Interviewer: The binder covers a surface of a bacterial HIT family protein made of a short strand, its flanking loops and one side of a helix. The binder is a nanobody, numbered sequentially rather than by an antibody scheme.

Target: MALNENRDECPFCDRIGDGDFIAESDVAVAFADKFPVSRGHALVVPRHHAASLFEISQAEIEDVWGLVSHVRSILQGDLAPDGFNIGLNDGEAAGQTVGHAHVHVIPRYKGDVPDPRGGVRWVFPDKAAYWLNK

Starting binder: QVQLQESGGGLVQPGGSLRLSCAASGLTSENYRMSWYRQAPGKERELVATTSSYSTRTQYADSVKGRFTISRDNAKNTVSLQMNSLKPEDTAVYYCNLRRYVVLEFEDYWGQGTQVTVSS

The two are predicted to dock like this:
């Protein structure tokens, strides 16, 4: 039978079934990252099991990003972070380890690292700090 | 200081209908879930129906699907449970619950309960 691969063994499908959400929309849910890198680190996850966010319809993608915006607003009000890193790892080559699409919403606080410049550029550590070189 | 007030319980014959209502006061958040639970004598409290403030999705216990309908009036912060085709096994105290996520924690608020009795 050709089901969504890994559906019955997907930790995020399990989290969707648990119903303990920070927030939810018709298409997506949000819950705390099990391994948070910052206070309030959340995941926004489509209810439908798909490995890539870009395998679901455009209308569904728009709903997902609407929920991302809503979650950011909740976290801003509750925790007053100084900024956010928001993004996703799309594919194994980009470091995706759970085969159910998810968007990270990572609150940032002044001083949480010595030098936060570069942000997502740090996926390539040797190239991230362009301001330090010619 | 969220407070919940249930109403609409009573005595009804099998096959009858009742409509429960729950009004929430003291809300400062627009992100919450409201649910109905019930507890029969000697039994554990069980989930009956759930709806949320940000989604059109609803969920029901298998035992009430097709007979009960949960609905919400955002303007009045009120949730209702329409109970049709009632059976003696639906006899219980019905509780309204409001759950919200605030500052990294879930908060639950409960009403005092309203008795529903289905008896010939």
């Amino acid at each position: 039978m050709a089901l969504n691969e890994n559906r019955d063994e997907c930790p995020f499908c399990d989290r969707i079934g648990d119903g303990d959400f920070i927030a939810e929309s018709d298409v997506a849910v949000a819950f705390a990252d099990k391994f948070p890198v910052s206070r309030g680190h959340a995941l926004v996850v489509p209810r439908h099991h798909a490995a890539s966010l870009f395998e679901i319809s455009q209308a569904e993608i728009e709903d997902v990003w609407g929920l991302v915006s809503h979650v950011r607003s909740i976290l801003q009000g509750d925790l007053a972070p100084d900024g956010f890193n928001i993004g996703l790892n799309d594919g194994e080559a980009a470091g995706q380890t759970v085969g159910h699409a998810h968007v990270h919403v990572i609150p940032r606080y002044k001083g949480d690292v010595p030098d936060p410049r570069g942000g997502v550029r740090w996926v390539f550590p040797d190239k991230a700090a362009y301001w330090l070189n010619k | 200081q969220v407070q919940l007030q249930e109403s609409g319980g009573g005595l009804v014959q099998p096959g009858g209908s009742l409509r429960l209502s729950c009004a929430a006061s003291g809300l400062t958040s627009e992100n919450y879930r409201m649910s109905w639970y019930r507890q029969a004598p000697g039994k554990e409290r069980e989930l009956v129906a759930t709806t949320s403030s940000y989604s059109t999705r609803t969920q029901y216990a298998d035992s009430v699907k097709g007979r009960f309908t949960i609905s919400r009036d955002n303007a009045k912060n009120t949730v209702s449970l329409q109970m049709n085709s009632l059976k003696p096994e639906d006899t219980a105290v019905y509780y309204c619950n409001l759950r919200r996520y605030v500052v990294l924690e879930f908060e639950d608020y409960w009403g005092q309960g309203t008795q529903v009795t289905v008896s010939s």

How do they meet?

Designer: Nothing here is measured; every structure and every effect on binding is a model's prediction. The target presents acidic Asp20, Glu24, Asp26 and Asp78 among hydrophobic Phe21, Ile22, Ile74 and Leu79. Of the binder's three loops, CDR1 lies along the strand, CDR2 covers target Glu24 to Asp26, and CDR3 spans from target Asp20 to the helix. Each variant is compared with the parent, the best design so far.

Interviewer: Is the Asn31→Tyr + Val102→Tyr + Phe106→Arg variant expected to keep, gain or lose binding?

Designer: Likely to lose a great deal. In the parent, binder Asn31 hydrogen-bonds to the backbone of target Ile22, Val102 grazes target Asp78, and Phe106 rests on target Asp20 and Phe21. The variant cannot be placed reliably, so its contacts are unknown and no single edit takes the blame. The parent stays.

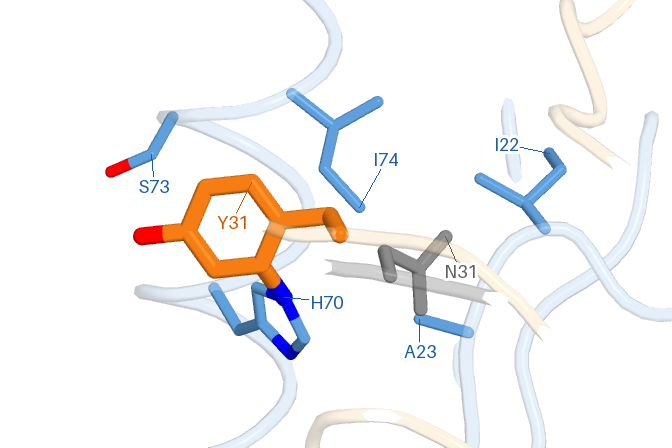
Asn31→Tyr, with the old side chain gray and the new one orange, beside target Ile22, His70 and Ile74 in blue. In every panel, a dashed line is a polar contact in that particular model; the text goes by what most predictions agree on, which may be fewer bonds.

Interviewer: What happens to binding when the binder carries Ser55→Lys + Arg57→Asn + Leu104→Gln?

Designer: It probably deteriorates sharply, and no dependable pose emerges. Binder Ser55 and Arg57 ordinarily meet target Asp26, the serine through a hydrogen bond, while Leu104 lies against target Arg39 and Leu79. Replacing a small hydrogen-bond donor and a hydrophobic side chain together may disturb both patches.

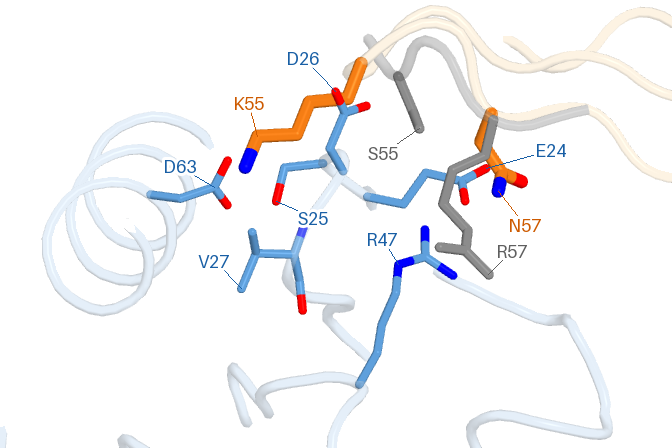
Arg57→Asn + Ser55→Lys, overlaid on the parent's pose, near target Glu24, Asp26 and Arg47.

Interviewer: How would you tag the Val103→Leu variant: better, worse or tie?

Designer: Better, by prediction. Like valine, binder Leu103 leans on target Asp78 and hydrogen-bonds to it through its own backbone. The new contact is next door, where binder Leu104 now reaches target Gly40. The longer side chain may let the loop settle more closely. This variant becomes the parent.

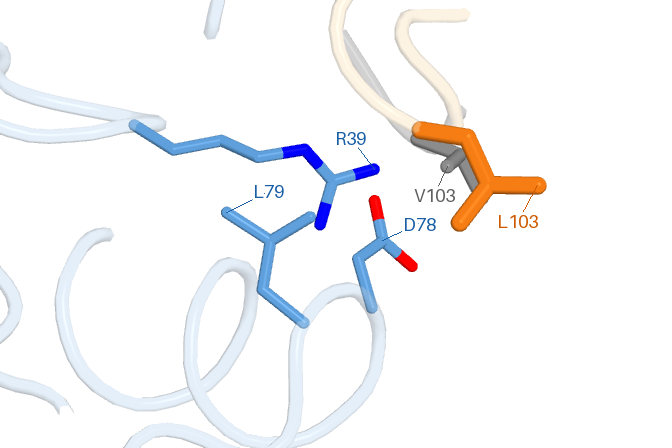
Val103→Leu beside target Arg39, Asp78 and Leu79.

Interviewer: Relative to the parent, is Asn31→Tyr + Tyr101→Arg + Phe106→Met a tighter or a looser binder?

Designer: Much looser, as modelled, with no trustworthy placement. Binder Tyr101 and Phe106 cover target Ile22 and Phe21 in the parent. Both rings go, along with the Asn31 amide that bonds to the target backbone. That plausibly weakens the hold along this stretch, though the edits cannot be separated.

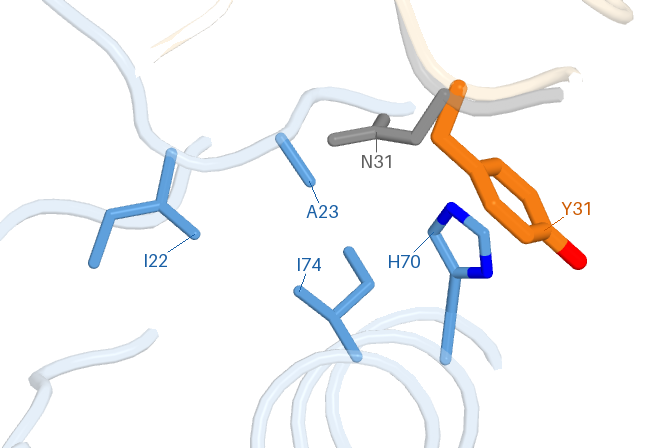
Asn31→Tyr, overlaid on the parent's pose, near target Ile22, Ala23, His70 and Ile74.

Interviewer: Assume Ser55→Val + Thr56→Phe + Arg57→Lys were introduced. Is binding predicted to drop?

Designer: Yes, predicted to drop steeply. Binder Ser55 and Thr56 both hydrogen-bond to target Asp26 in the parent. Valine and phenylalanine have no hydroxyl to offer a carboxylate, which is a reasonable explanation, although the variant's pose is too uncertain to confirm it.

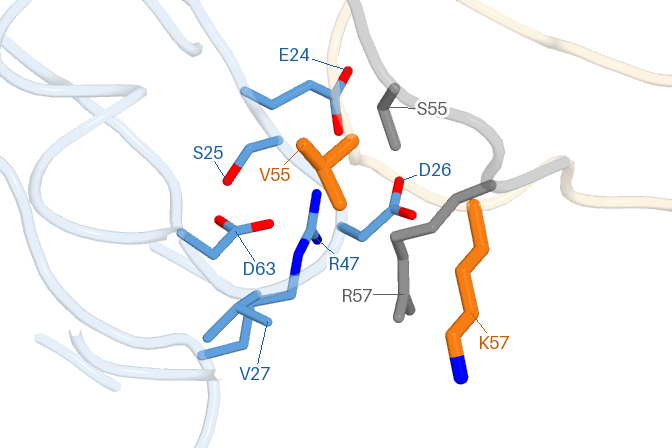
Ser55→Val + Arg57→Lys, overlaid on the parent's pose, near target Ser25, Asp26 and Arg47.

Interviewer: Is binding lost with Tyr54→Phe + Leu103→Phe + Phe106→Trp?

Designer: Yes, predicted binding declines. The parent's Tyr54 touches target Ser25, Leu67 and His70 and hydrogen-bonds to the backbone of target Gly66. Without the hydroxyl, Phe54 keeps only the His70 contact. Binder Phe103 and Trp106 retain their predecessors' partners, so the visible loss is at position 54, but their extra bulk could also matter.

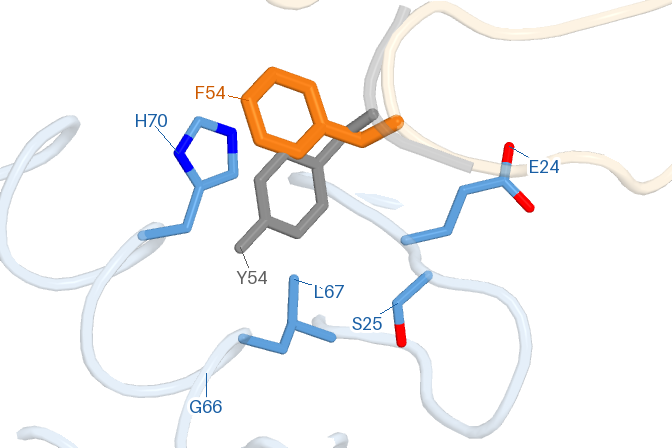
Tyr54→Phe beside target Ser25, Gly66, Leu67 and His70.

Interviewer: Should we expect Arg99→Asn to keep, gain or lose binding?

Designer: Likely to lose it heavily. Binder Arg99 forms a salt bridge with target Asp20, and asparagine is neutral and much shorter. This edit alone leaves the binder without a credible pose, suggesting that the charge pair is an anchor.

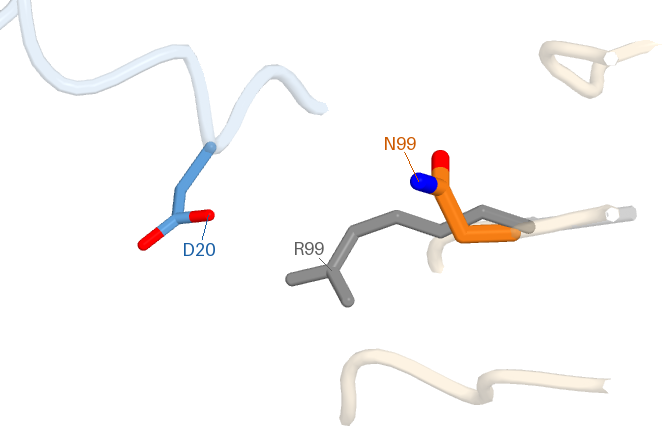
Arg99→Asn beside target Asp20.

Interviewer: What happens to binding with Phe106→Tyr?

Designer: It probably deteriorates. Binder Tyr106 still sits against target Asp20 and Phe21, and even adds a hydrogen bond to the Asp20 backbone. The contacts do not explain the decline, and they show that an extra hydrogen bond does not guarantee a better design.

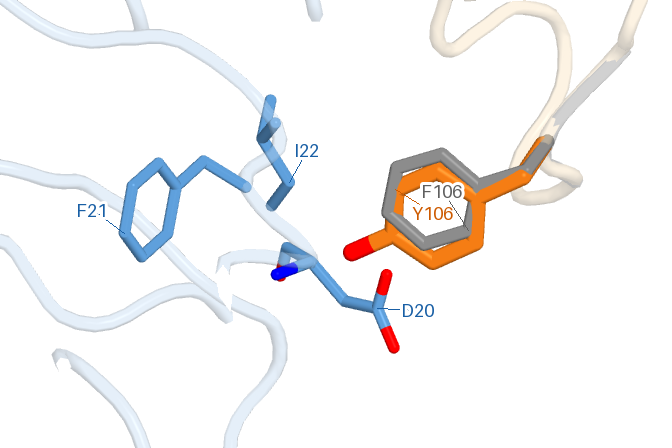
Phe106→Tyr beside target Asp20, Phe21 and Ile22.

Interviewer: Better, worse or tie for Tyr54→Ala + Thr56→Pro + Leu104→Val?

Designer: Far worse, in the prediction, with the pose unresolved. Alanine removes the binder's ring beside target His70. Proline has neither a hydroxyl nor a backbone NH to donate to target Asp26. Valine shortens the side chain that meets target Arg39, Gly40 and Leu79. Any of these could contribute.

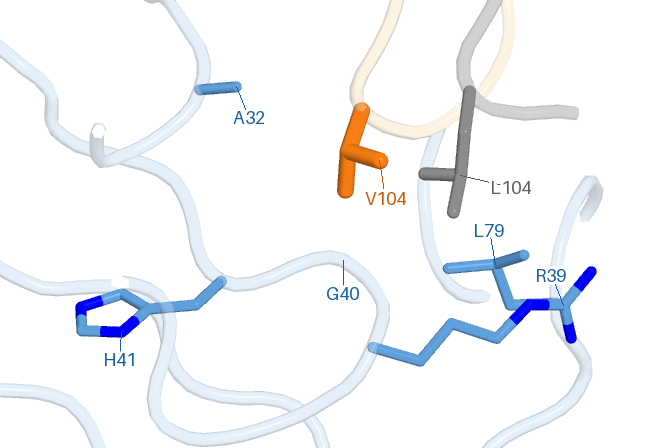
Leu104→Val beside target Arg39, Gly40 and Leu79.

Interviewer: Is Tyr54→Leu + Arg57→Glu + Tyr101→Met tighter or looser than the parent?

Designer: Expected to be far looser. Binder Arg57 sits near the like charge of target Arg47, so glutamate might seem attractive, but it would also neighbour acidic target Asp26. The other edits remove rings from target His70 and Ile22. With no reliable structure, the effect of the charge reversal itself stays open.

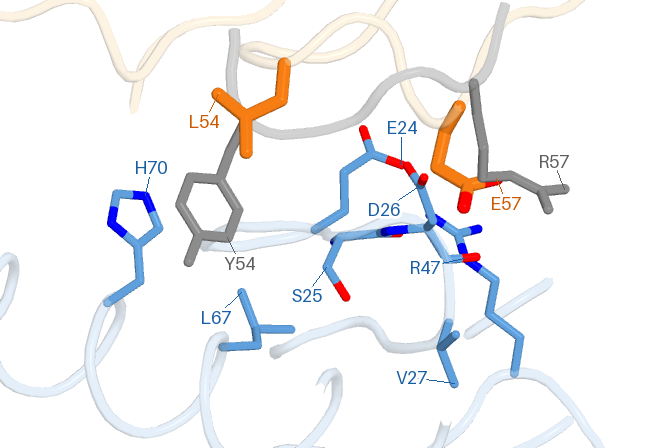
Tyr54→Leu + Arg57→Glu, overlaid on the parent's pose, near target Asp26, Arg47 and His70.

Interviewer: Suppose Thr56→Val were introduced. Is binding predicted to drop?

Designer: Yes, predicted to drop a long way. Valine has nearly the shape of threonine, with a methyl replacing the hydroxyl. The backbone hydrogen bond to target Asp26 survives, but the side-chain bond and the close fit against it disappear. Nearby, binder Tyr54 gains a hydrogen bond to target His70 while leaving Ser25 and Leu67, and binder Ser55 leaves target Glu24. The hydroxyl appears both to hold the aspartate and to help position CDR2.

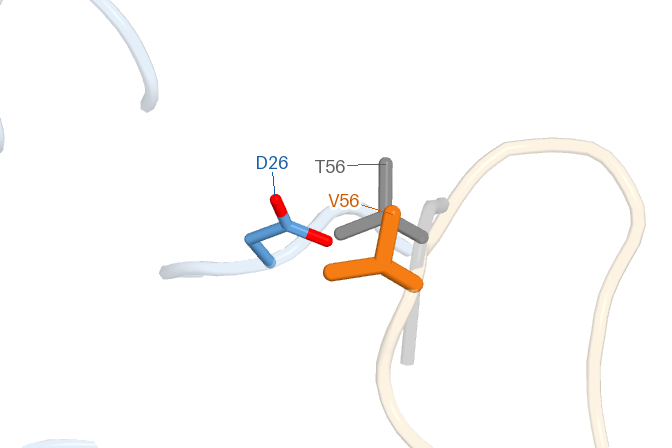
Thr56→Val beside target Asp26.

Interviewer: Is binding lost with Tyr54→Gln + Arg57→Trp + Arg99→Lys?

Designer: Yes, it is computed to decline. Binder Gln54 trades the tyrosine's contacts for target Ala23, and Trp57 keeps target Arg47 but leaves Asp26. Binder Lys99 preserves the salt bridge to target Asp20, consistent with positive charge mattering there. Elsewhere, binder Arg33 gains contact with target Phe21 and Glu24, and Ser52 hydrogen-bonds to that glutamate. Those gains may be outweighed as binder Ser55 loses its hold on target Glu24 and Asp26, and binder Asn31 leaves target Ile74.

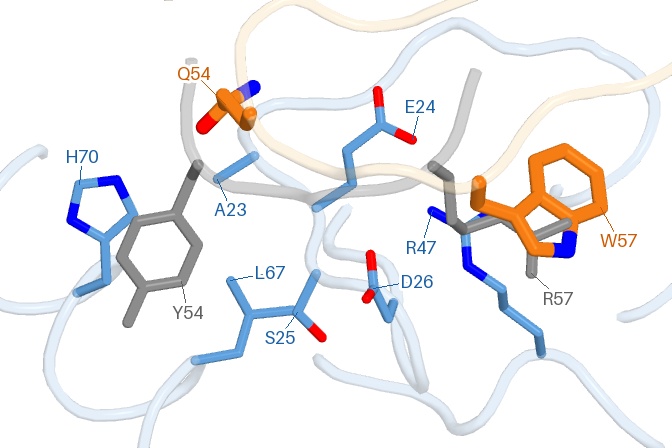
Tyr54→Gln + Arg57→Trp beside target Ala23, Asp26, Arg47 and His70.

Interviewer: Is Glu30→Asp + Ser52→Ala + Tyr54→His expected to keep, gain or lose binding?

Designer: Likely to gain binding. Binder Asp30 brushes target His70, whereas Glu30 has no steady partner. Binder Ala52 rests on target Glu24 as serine does, and His54 keeps only target His70 among the tyrosine's partners. Binder Asn31 now also touches that histidine, while Ser55 loses target Glu24 and Leu104 loses target Gly40. Smaller side chains may fit better around target His70, but the contacts do not clearly explain the gain, and no edit earns separate credit. All three carry forward in the new parent.

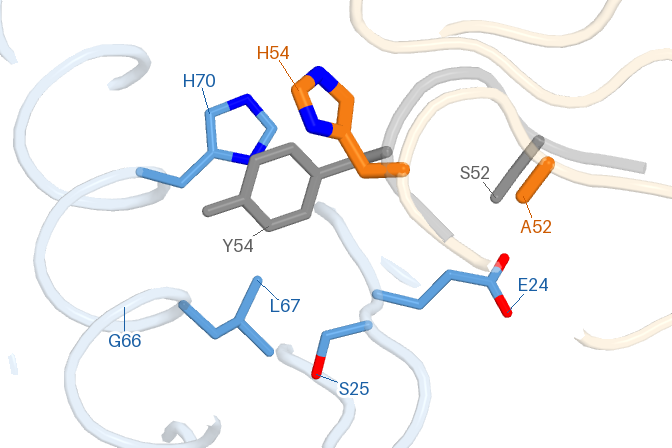
Tyr54→His + Ser52→Ala beside target Glu24, Leu67 and His70.

Interviewer: What happens to binding when the binder carries Ala52→Val + His54→Asn + Val102→Trp?

Designer: It probably deteriorates severely, and the model finds no convincing arrangement. Valine adds branching beside target Glu24, asparagine removes the ring against target His70, and tryptophan adds bulk where binder Val102 only skims target Asp78. Crowding and lost ring contact are both possible causes.

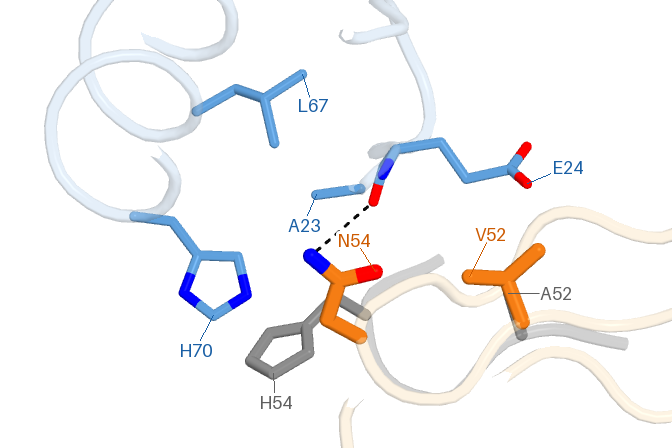
His54→Asn + Ala52→Val beside target Ala23, Glu24 and His70.

Interviewer: Which tag fits Thr56→Ile + Arg57→Gly + Tyr101→Phe: better, worse or tie?

Designer: Worse, by a wide predicted margin, with no secure pose. Isoleucine removes the hydroxyl that bonds to target Asp26, which may be enough, judging by Thr56→Val. Glycine also strips away the side chain against target Asp26 and Arg47. Whether binder Phe101 alone would suit target Ile22 remains unknown.

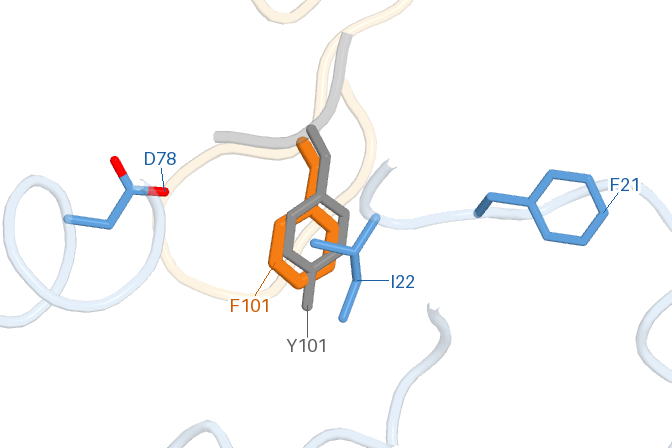
Tyr101→Phe beside target Phe21, Ile22 and Asp78.

Interviewer: Against the parent, is Ala52→Asp + His54→Gly + Phe106→Tyr tighter or looser?

Designer: Predicted to be much looser, and its placement is uncertain. Binder Asp52 would put negative charge beside target Glu24, inviting repulsion, and Gly54 offers no side chain to target His70. Phe106→Tyr is already unfavorable alone in an earlier parent, so several penalties may combine.

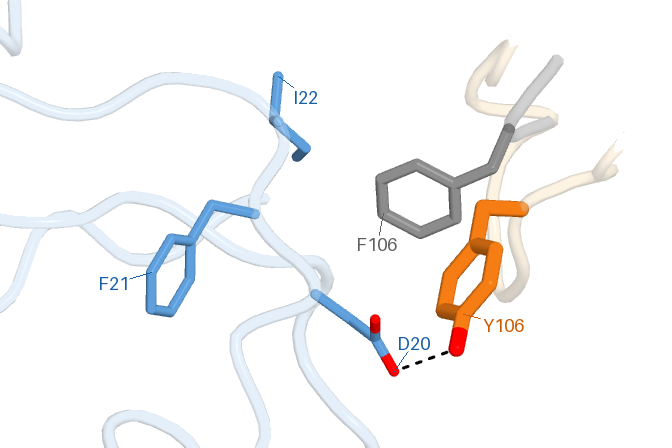
Phe106→Tyr near target Asp20, Phe21 and Ile22.

Interviewer: Assume Asp30→Leu + Asn31→Ile + Arg33→Tyr were introduced. Is binding predicted to drop?

Designer: Yes, predicted to drop greatly. The parent's Arg33 forms a salt bridge with target Glu24 and hydrogen-bonds to the backbone of target Gly19, while its Asn31 bonds to the backbone of target Ile22. Tyrosine lacks the charge and isoleucine the amide, so CDR1 plausibly loses its polar grip, though no firm pose shows this. The parent stays.

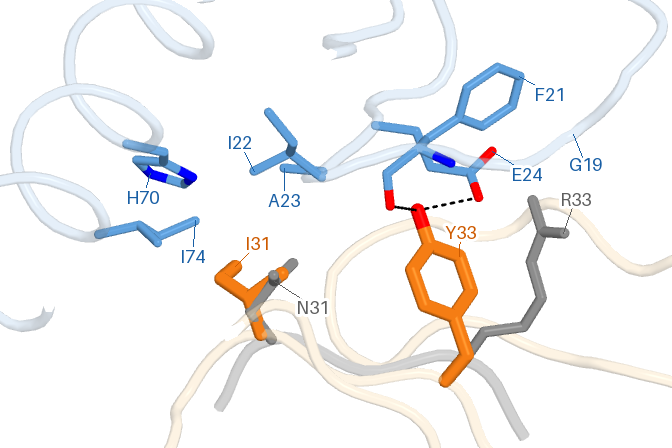
Asn31→Ile + Arg33→Tyr beside target Gly19, Ile22 and Glu24.

Interviewer: Which design comes out best overall?

Designer: The one carrying Glu30→Asp + Ser52→Ala + Tyr54→His + Val103→Leu. It is predicted to be far better than the start, with moderate confidence in its modelled interface.

Final binder: QVQLQESGGGLVQPGGSLRLSCAASGLTSDNYRMSWYRQAPGKERELVATTASHSTRTQYADSVKGRFTISRDNAKNTVSLQMNSLKPEDTAVYYCNLRRYVLLEFEDYWGQGTQVTVSS

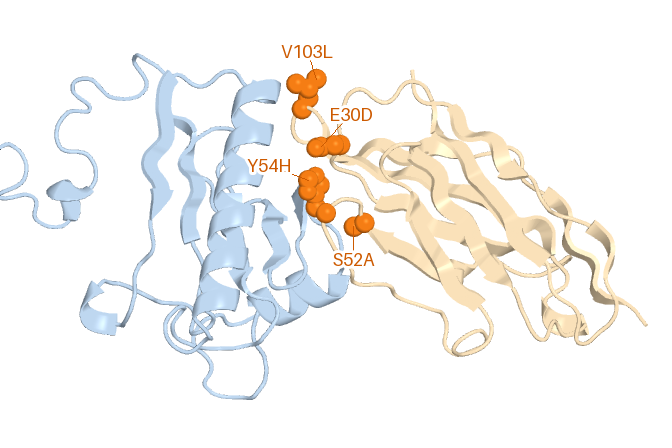
The whole final complex, with the target pale blue, the binder pale orange and the side chains that differ from the start as orange spheres.

Interviewer: What does this target want from a binder?

Designer: The predictions favor specific partners for its acidic residues. Single edits give the clearest support for a hydroxyl at binder Thr56, facing target Asp26, and a long, positive side chain at binder Arg99, facing target Asp20. Binder Arg33 pairs with target Glu24, Ser55 with target Asp26, and Asn31 with the target backbone, though these are only edited in combination.

Around those polar contacts, the predictions favor leucine over valine at binder position 103, against target Asp78, and phenylalanine over tyrosine at 106, against target Phe21. The best design also keeps Tyr101 on target Ile22 and Leu104 on target Leu79, with small, neutral Ala52 beside target Glu24 and the His54 ring against target His70.

They argue against removing the Thr56 hydroxyl or the Arg99 charge and, less certainly, against bulk or negative charge at binder position 52 and large replacements for Asn31.